Mutating a minibinder against a YjgF-like protein

The target is a YjgF-like protein from Dothideomycetes.

Target sequence: MLASRRAARTASRLTPTPAVHFAKVPLTLRTPSIAPQARTMTEIKLISTPKAAQPVAPYSQAVQAGSHIFVSGQIPADAKGTLVEGTIAEKTTVCCEGMKSILEAAGSSLARVVKVTVFLTSMDNFAEMNSVYEKYFGETKPARSCVAVHELPKGVPVELECIALSGSG

Starting binder sequence: MSLLDQFYDLLGKGKDIDIKEMLAIFREVANAKKKGDERVLLETMLKNAKYMEREMKDPEQKEAARELIRKIEEELRRVQ

The predicted pose of the binder on its target:
Amino acid sequence: MLASRRAARTASRLTPTPAVHFAKVPLTLRTPSIAPQARTMTEIKLISTPKAAQPVAPYSQAVQAGSHIFVSGQIPADAKGTLVEGTIAEKTTVCCEGMKSILEAAGSSLARVVKVTVFLTSMDNFAEMNSVYEKYFGETKPARSCVAVHELPKGVPVELECIALSGSG
Amino acid sequence: MSLLDQFYDLLGKGKDIDIKEMLAIFREVANAKKKGDERVLLETMLKNAKYMEREMKDPEQKEAARELIRKIEEELRRVQ
């Protein structure tokens, strides 16, 4: 019983096609074999979508390095690059929606975010920012830093960046 | 935590208040703050806290809203 399982499965099936040219050119040599898990080489993939603000300097909306996606800081600008006027809550919402769009273009989602960094220009804005943040991250609760800095690009009062896992969840 | 911070915290946790409604409430509160009149701000917060209490279905959130309403009403009495 056991002997038949080995002999029957191996190459005997493909061997006898001498009329076919290279009778022993096994179709199996054509398999699109990936190197053993390209684990020695992390692929870098630049992520772009028209649904988020376009870079106006030398950076990508996000970069995927293997299993991780690094999303550039989102300021409160719409997809056309126009700064959103309004409350801290509205500005935070625009940042989170930009982040969401970029992650979705990468085949990921906000649910796969594992770290968020929030930059404010004043901690007086924390509670308002955090109330919007709760709508986006209150269930998944990724790691977070929140800091106040002296200044942010274009004078905006809030900016968010994140790190997410690649792939769909 | 200030009453305003407590108001923002409740609003952010309210599962039955969608983000468009939340943003509209933030606009009203921001406008009231610009006037620089504490009474106007407290009245704006009170109106919206009552709205939240009516819309929230979770008993714990409704009770949090009621507690916030009581605190705001007490503060309104003090700012004569």

All structures and binding changes described here are computed predictions, not laboratory measurements.

Trial 1. The starting binder is the first template, the design that is mutated and used for comparison. Does Asp9→Leu improve predicted binding, or is it a liability?

Prediction: It is a severe liability, and the template stays. Asp9, in the binder's first helix, has no steady contact with the target, yet with leucine there the binder can no longer be placed reliably. The contacts do not explain why.

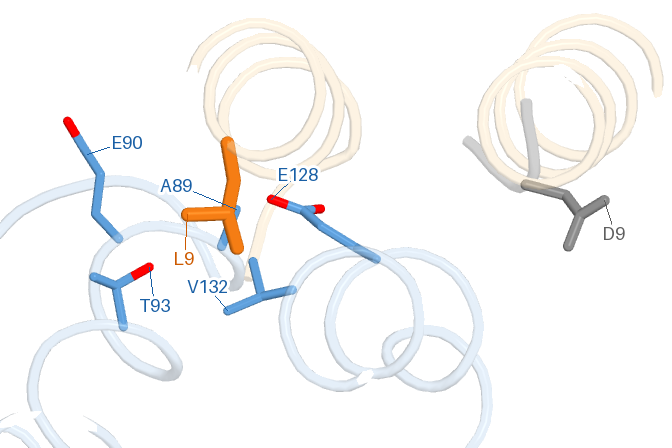
Asp9→Leu is overlaid on the template's pose, with the old side chain gray, the new one orange, and target Ala89, Glu90, Thr93, Glu128 and Val132 blue. Here and below, any dashes link polar atoms that lie close in one sampled model; a bond that most other predictions lack is treated as absent in the text.

Trial 2. Is the binder expected to bind worse than the template after Gly14→Phe?

Prediction: No, it binds better, and this variant becomes the template. Gly14, in the loop after the first helix, makes a backbone hydrogen bond to target Lys135, whereas Phe14 only grazes that residue. Binder Tyr8 and Lys15 gain backbone hydrogen bonds to target Ser131 and Lys135 respectively, and binder Lys13 gains a salt bridge to target Glu134, while binder Ile19 and Met22 lose some packing. The benefit probably comes from this resettling more than from the ring's own contact.

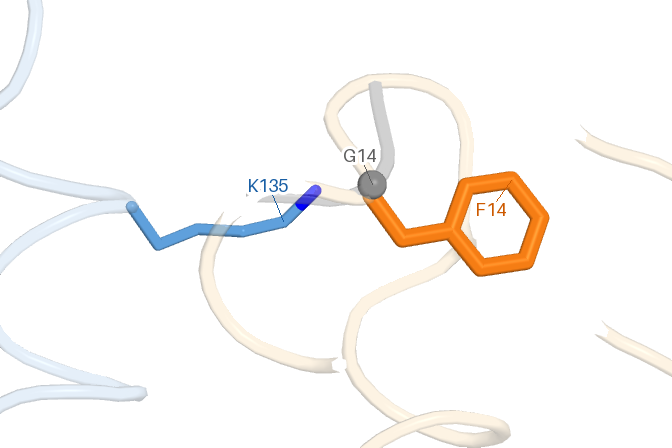
Gly14→Phe is shown with target Lys135.

Trial 3. Imagine a binder that differs from the new template only by Asp9→Leu. How would its predicted affinity compare?

Prediction: It is higher, and Leu9 joins Phe14 in the template. Asp9 only brushes target Ala127, while leucine packs against it, plausibly because a nonpolar side chain suits alanine's methyl group better than a carboxylate does. The same mutation is very harmful alongside Gly14, so its effect depends on the surrounding sequence.

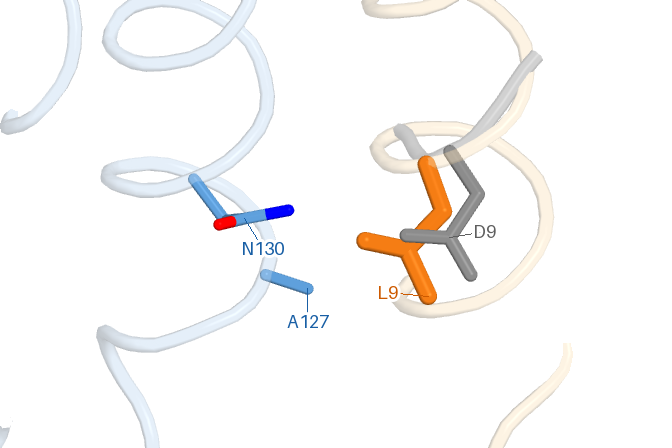
Asp9→Leu is shown with target Ala127 and Asn130.

Trial 4. Could you say whether, after Phe26→Tyr, the modelled binder attaches better than before?

Prediction: No, it attaches less well, so Phe26 stays. Either ring, projecting from the binder's second helix, rests against target Ala89, Glu128, Ser131 and Val132, and tyrosine adds a hydrogen bond to Ser131. However, binder Leu9 leaves target Ala127, and the backbone hydrogen bonds to target Lys135 move from binder Lys15 and Ile17 to Leu11 and Phe14. Accommodating the hydroxyl may shift the binder at a cost that outweighs the new bond.

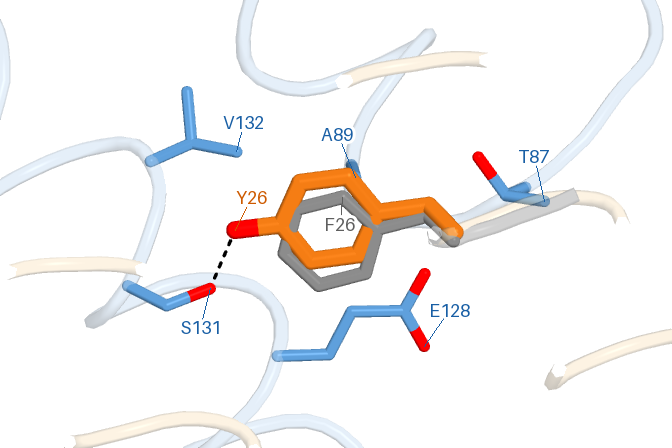
Phe26→Tyr is shown with target Thr87, Ala89, Glu128, Ser131 and Val132.

Trial 5. Does Asn48→Tyr help predicted binding, or hurt it?

Prediction: Neither; it is neutral and is not kept. Position 48, in the binder's third helix, makes no lasting target contact with either side chain, so the added ring has nothing on the target to grip. Binder Phe26 loses its contact with target Val132 at no evident cost.

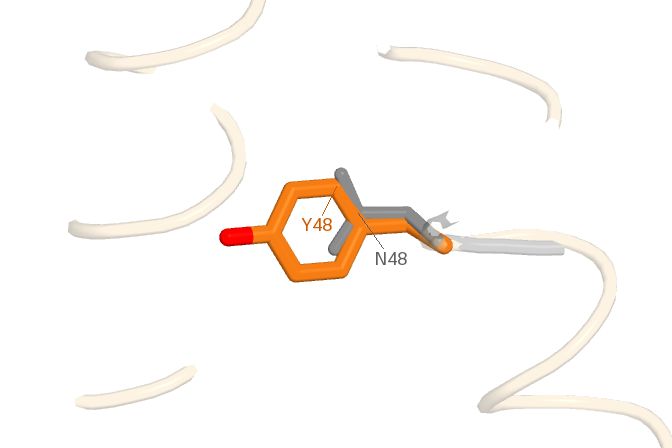
Asn48→Tyr is shown with no target residue near enough to draw.

Trial 6. After Asp5→Tyr/Tyr8→Ile, is predicted binding worse than the template's?

Prediction: No, it is about the same, and the template is unchanged. Both first-helix positions keep their target partners: Ala127 for position 5, and Ala127 and Glu128 for position 8. Binder Ile19 and Met22 gain packing, while binder Leu9 loses target Ala127 and binder Lys13 loses its salt bridge to target Glu134. These changes may cancel, though neither mutation is tested alone.

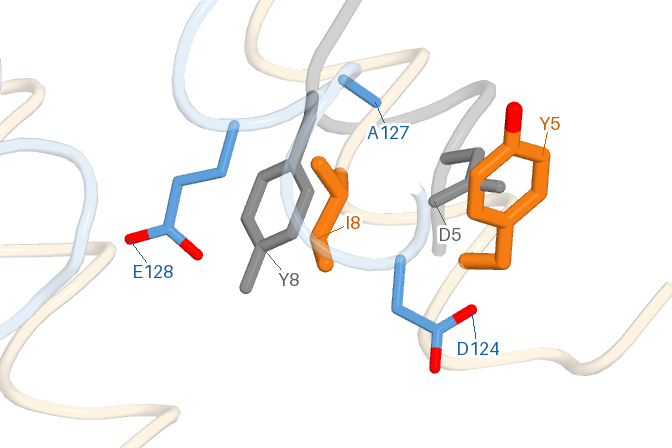
Asp5→Tyr/Tyr8→Ile is shown with target Asp124, Ala127 and Glu128.

Trial 7. Suppose the only change to the template is Val40→Ile. How would the computed affinity compare?

Prediction: It is roughly unchanged, and Val40 stays. This third-helix position has no stable target contact before or after gaining a carbon. The salt bridge from binder Lys15 to target Glu139 disappears, which suggests that it is dispensable in this template.

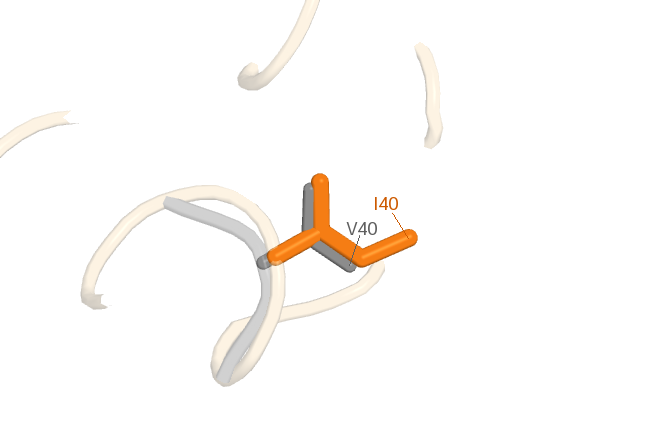
Val40→Ile is shown with no target residue in drawing range.

Trial 8. Would you expect the binder to attach better after Phe26→Ala/Ile72→Leu?

Prediction: No, it attaches about as before, and neither mutation is kept. Ala26 gives up the ring's broad packing and only skims target Thr87 and Ala89, while position 72, in the binder's fourth helix, stays off the interface. Binder Ile19 and Met22 gain packing on target Lys135 and Val132 respectively, which may compensate. The ring appears less essential than its contacts suggest, at least alongside Leu72.

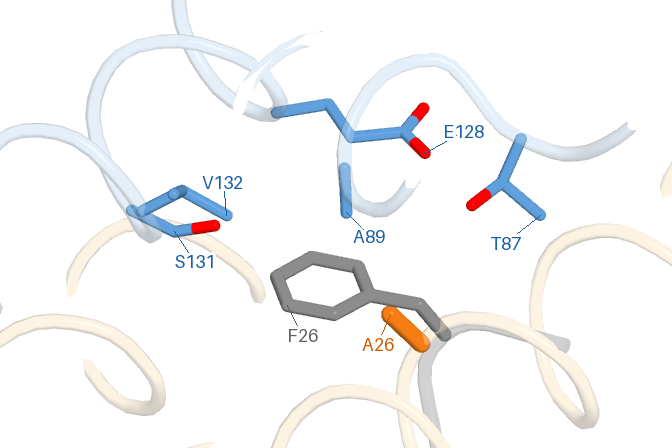
Phe26→Ala is shown with target Thr87, Ala89, Glu128, Ser131 and Val132.

Trial 9. Is Leu9→Ala/Phe26→Tyr an improvement or a liability for modelled binding?

Prediction: It is a liability, and the template stands. Alanine at position 9 loses leucine's contact with target Ala127. Binder Tyr26 again hydrogen-bonds to target Ser131, and binder Lys15 and Ile17 again lose their backbone hydrogen bonds to target Lys135. Since Phe26→Tyr is unfavorable alone, the cost of shortening Leu9 is unclear.

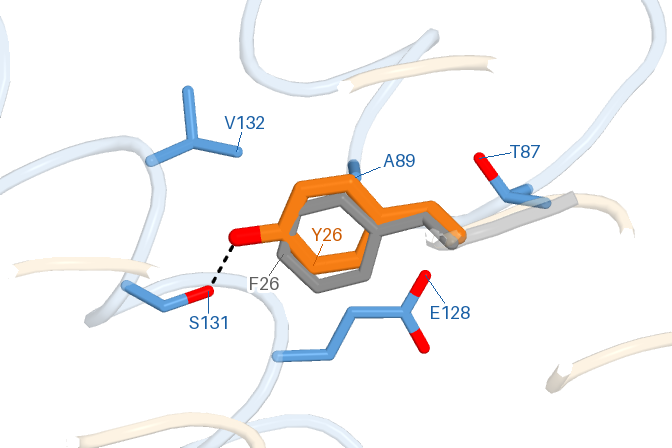
Phe26→Tyr is shown among target Thr87, Ala89, Glu128, Ser131 and Val132.

Trial 10. Is the binder predicted to be worse than the template after Asp5→Ile?

Prediction: Yes, it binds worse, so Asp5 stays. Aspartate sits against target Ala127, which isoleucine hardly reaches. Binder Leu9 also loses that partner, and binder Phe26 loses target Val132. Tyrosine is tolerated at position 5 in trial 6, albeit with a second mutation, so isoleucine's branching near the backbone may matter more than the lost charge.

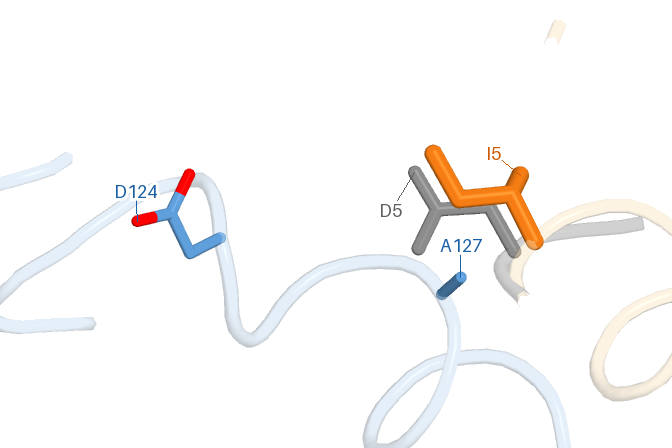
Asp5→Ile is shown with target Asp124 and Ala127.

Trial 11. Picture the template with Phe14→Thr/Asn31→Asp. How would its predicted affinity compare?

Prediction: It is higher, and both mutations enter the template. Thr14 makes a backbone hydrogen bond to target Lys135, which Phe14 only grazes. Binder Leu11 gains such a bond as Lys15 loses one, and binder Ile19 settles against target Lys135 and Tyr136. Position 31, in the binder's second helix, has no steady target contact either way. A better fit of the loop around the target lysine is a plausible cause, but neither mutation can be credited alone.

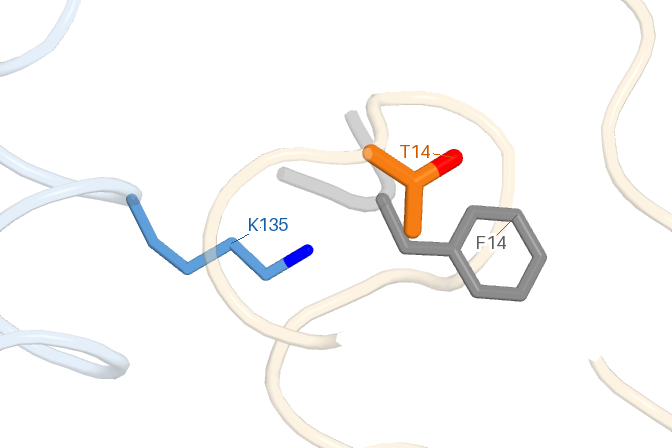
Phe14→Thr is shown with target Lys135.

Trial 12. Can you say whether Lys35→Gln makes the modelled binder attach better?

Prediction: No, it attaches about as before, and Lys35 stays. Neither side chain engages the target from this second-helix position, so removing the positive charge seems to matter little.

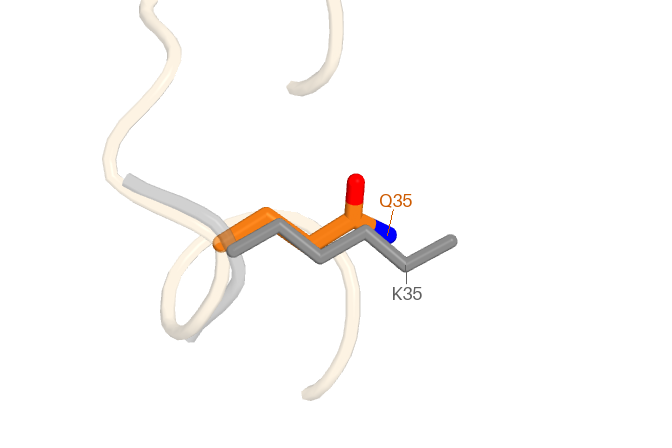
Lys35→Gln is shown with no target residue close enough to include.

Trial 13. Does Met22→Phe strengthen predicted binding, or weaken it?

Prediction: It weakens it greatly, so Met22 stays. From the second helix, phenylalanine meets the same target residues as methionine: Ser131, Val132 and Lys135. Yet that lysine loses its backbone hydrogen bonds with binder Leu11 and Ile17 and its packing with binder Ile19. Flexible methionine probably molds to the target helix where a wide, rigid ring displaces its neighbors.

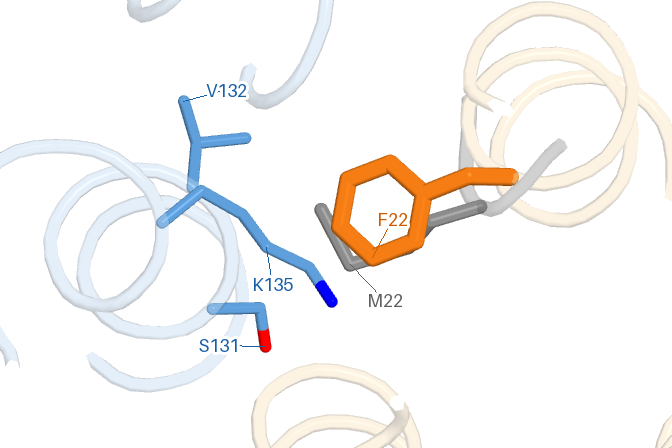
Met22→Phe is shown with target Ser131, Val132 and Lys135.

Trial 14. With Gly12→Tyr/Ile19→Gln, is the binder expected to bind worse than the template?

Prediction: Yes, far worse, and both mutations are dropped. In the template, first-helix Gly12 lightly touches target Ser131, Glu134 and Lys135, and second-helix Ile19 lies against target Lys135 and Tyr136. The variant has no dependable bound arrangement from which to read contacts. Tyrosine may crowd a tight space, polar glutamine may spoil nonpolar packing, or both may contribute.

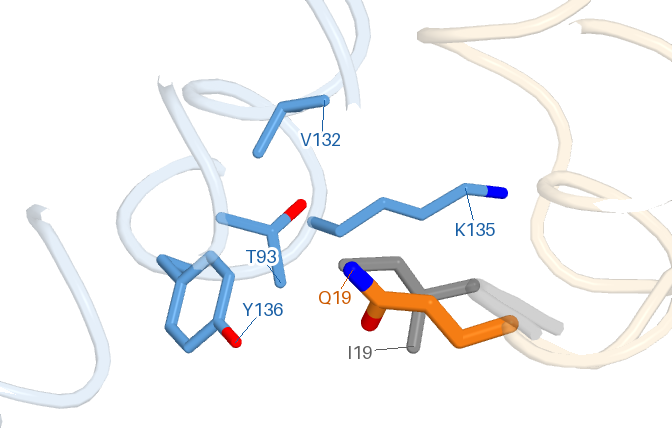
Ile19→Gln is overlaid on the template's pose, with target Thr93, Val132, Lys135 and Tyr136.

Trial 15. Imagine changing the template only by Thr14→Tyr. How would the computed affinity compare?

Prediction: It is much lower, and Thr14 stays. Tyrosine finds no steady target contact, and target Lys135 loses its backbone hydrogen bonds with binder positions 11 and 14, along with packing from binder Ile19. Because phenylalanine improves on glycine in trial 2, bulk alone is an incomplete explanation. In this template, threonine seems to support a loop arrangement that tyrosine does not.

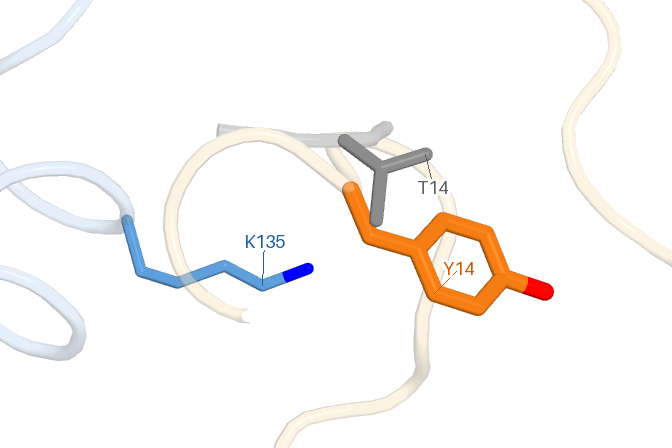
Thr14→Tyr is shown with target Lys135.

Trial 16. Could you tell whether the binder is predicted to attach better after Leu9→Ser/Phe26→Ala?

Prediction: No, it attaches less well, and the template holds. Small, polar Ser9 loses leucine's packing against target Ala127 and Asn130. Binder Ala26 trades the ring's packing on target Ala89 and Ser131 for glancing contact with Thr87 and Ala89. Trial 8 tolerates Ala26, which points toward the loss of Leu9, but both the template and the accompanying mutation differ there.

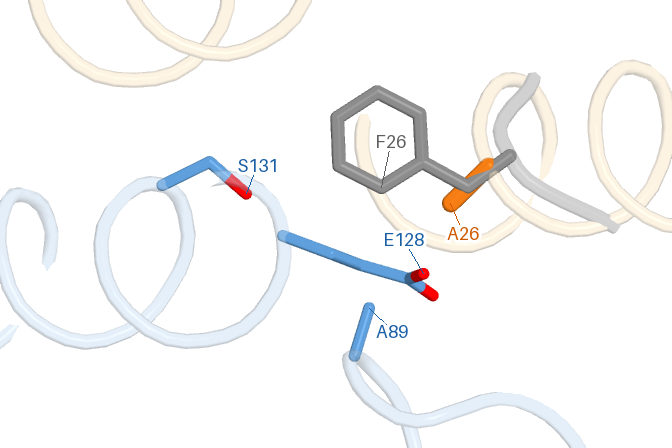
Phe26→Ala is shown with target Ala89, Glu128 and Ser131.

Trial 17. Does Lys15→His/Leu23→Thr improve modelled binding, or is it a liability?

Prediction: It is a major liability, and neither mutation is kept. In the binder's loop, His15 loses lysine's salt bridge to target Glu139. In its second helix, Leu23 covers target Ala89, Glu90 and Thr93, while the smaller threonine retains only Glu90. Binder Ile17 and Ile19 also lose hold of target Lys135. The salt bridge is lost harmlessly in trial 7, so the missing leucine may matter more, though it is not isolated.

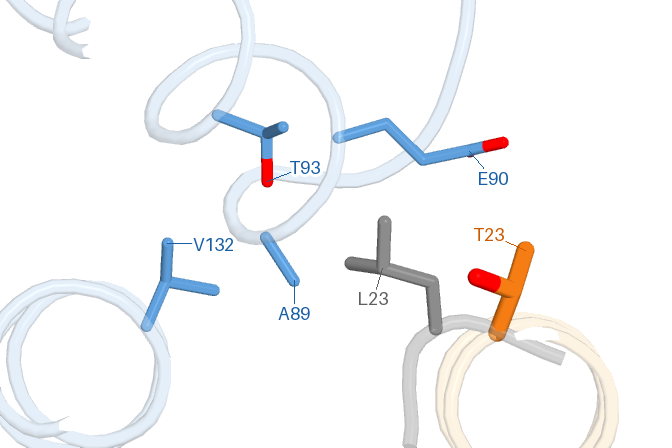
Leu23→Thr is shown with target Ala89, Glu90, Thr93 and Val132.

The best design overall comes from trial 11 and differs from the start by Asp9→Leu/Gly14→Thr/Asn31→Asp. It is predicted to bind far better than the starting binder, with a confidently modelled interface.

Final binder sequence: MSLLDQFYLLLGKTKDIDIKEMLAIFREVADAKKKGDERVLLETMLKNAKYMEREMKDPEQKEAARELIRKIEEELRRVQ

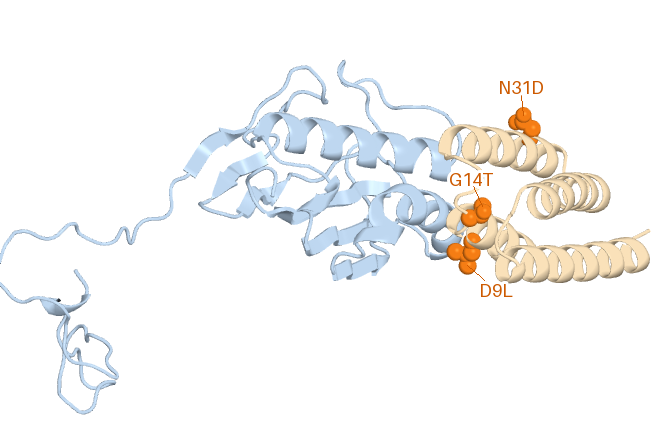
The whole final complex shows the target in pale blue and the binder in pale orange, with side chains that differ from the start as orange spheres.

The predictions favor a binder that fits closely around target Lys135, with backbone hydrogen bonds from binder Leu11, Thr14 and Ile17 and packing from nonpolar Ile19 and flexible Met22. Once Gly14 is replaced, they favor leucine at binder position 9, which joins Asp5 and Tyr8 against target Ala127. They also support keeping nonpolar Leu23 against target Ala89, Glu90 and Thr93, with the binder's Phe26 ring nearby but apparently less essential. Positively charged binder Lys13, Lys15 and Arg27 pair with target Glu134, Glu139 and Glu90 respectively, although the first two bridges are each lost in a neutral variant and Arg27 is never mutated.

Changes away from the interface, at binder positions 35, 40 and 48, bring no predicted gain. The predictions argue against isoleucine at position 5, tyrosine at 14 or 26 and phenylalanine at 22. On the weaker evidence of paired mutations, they also argue against bulk at position 12 and polar replacements at 9, 19 and 23.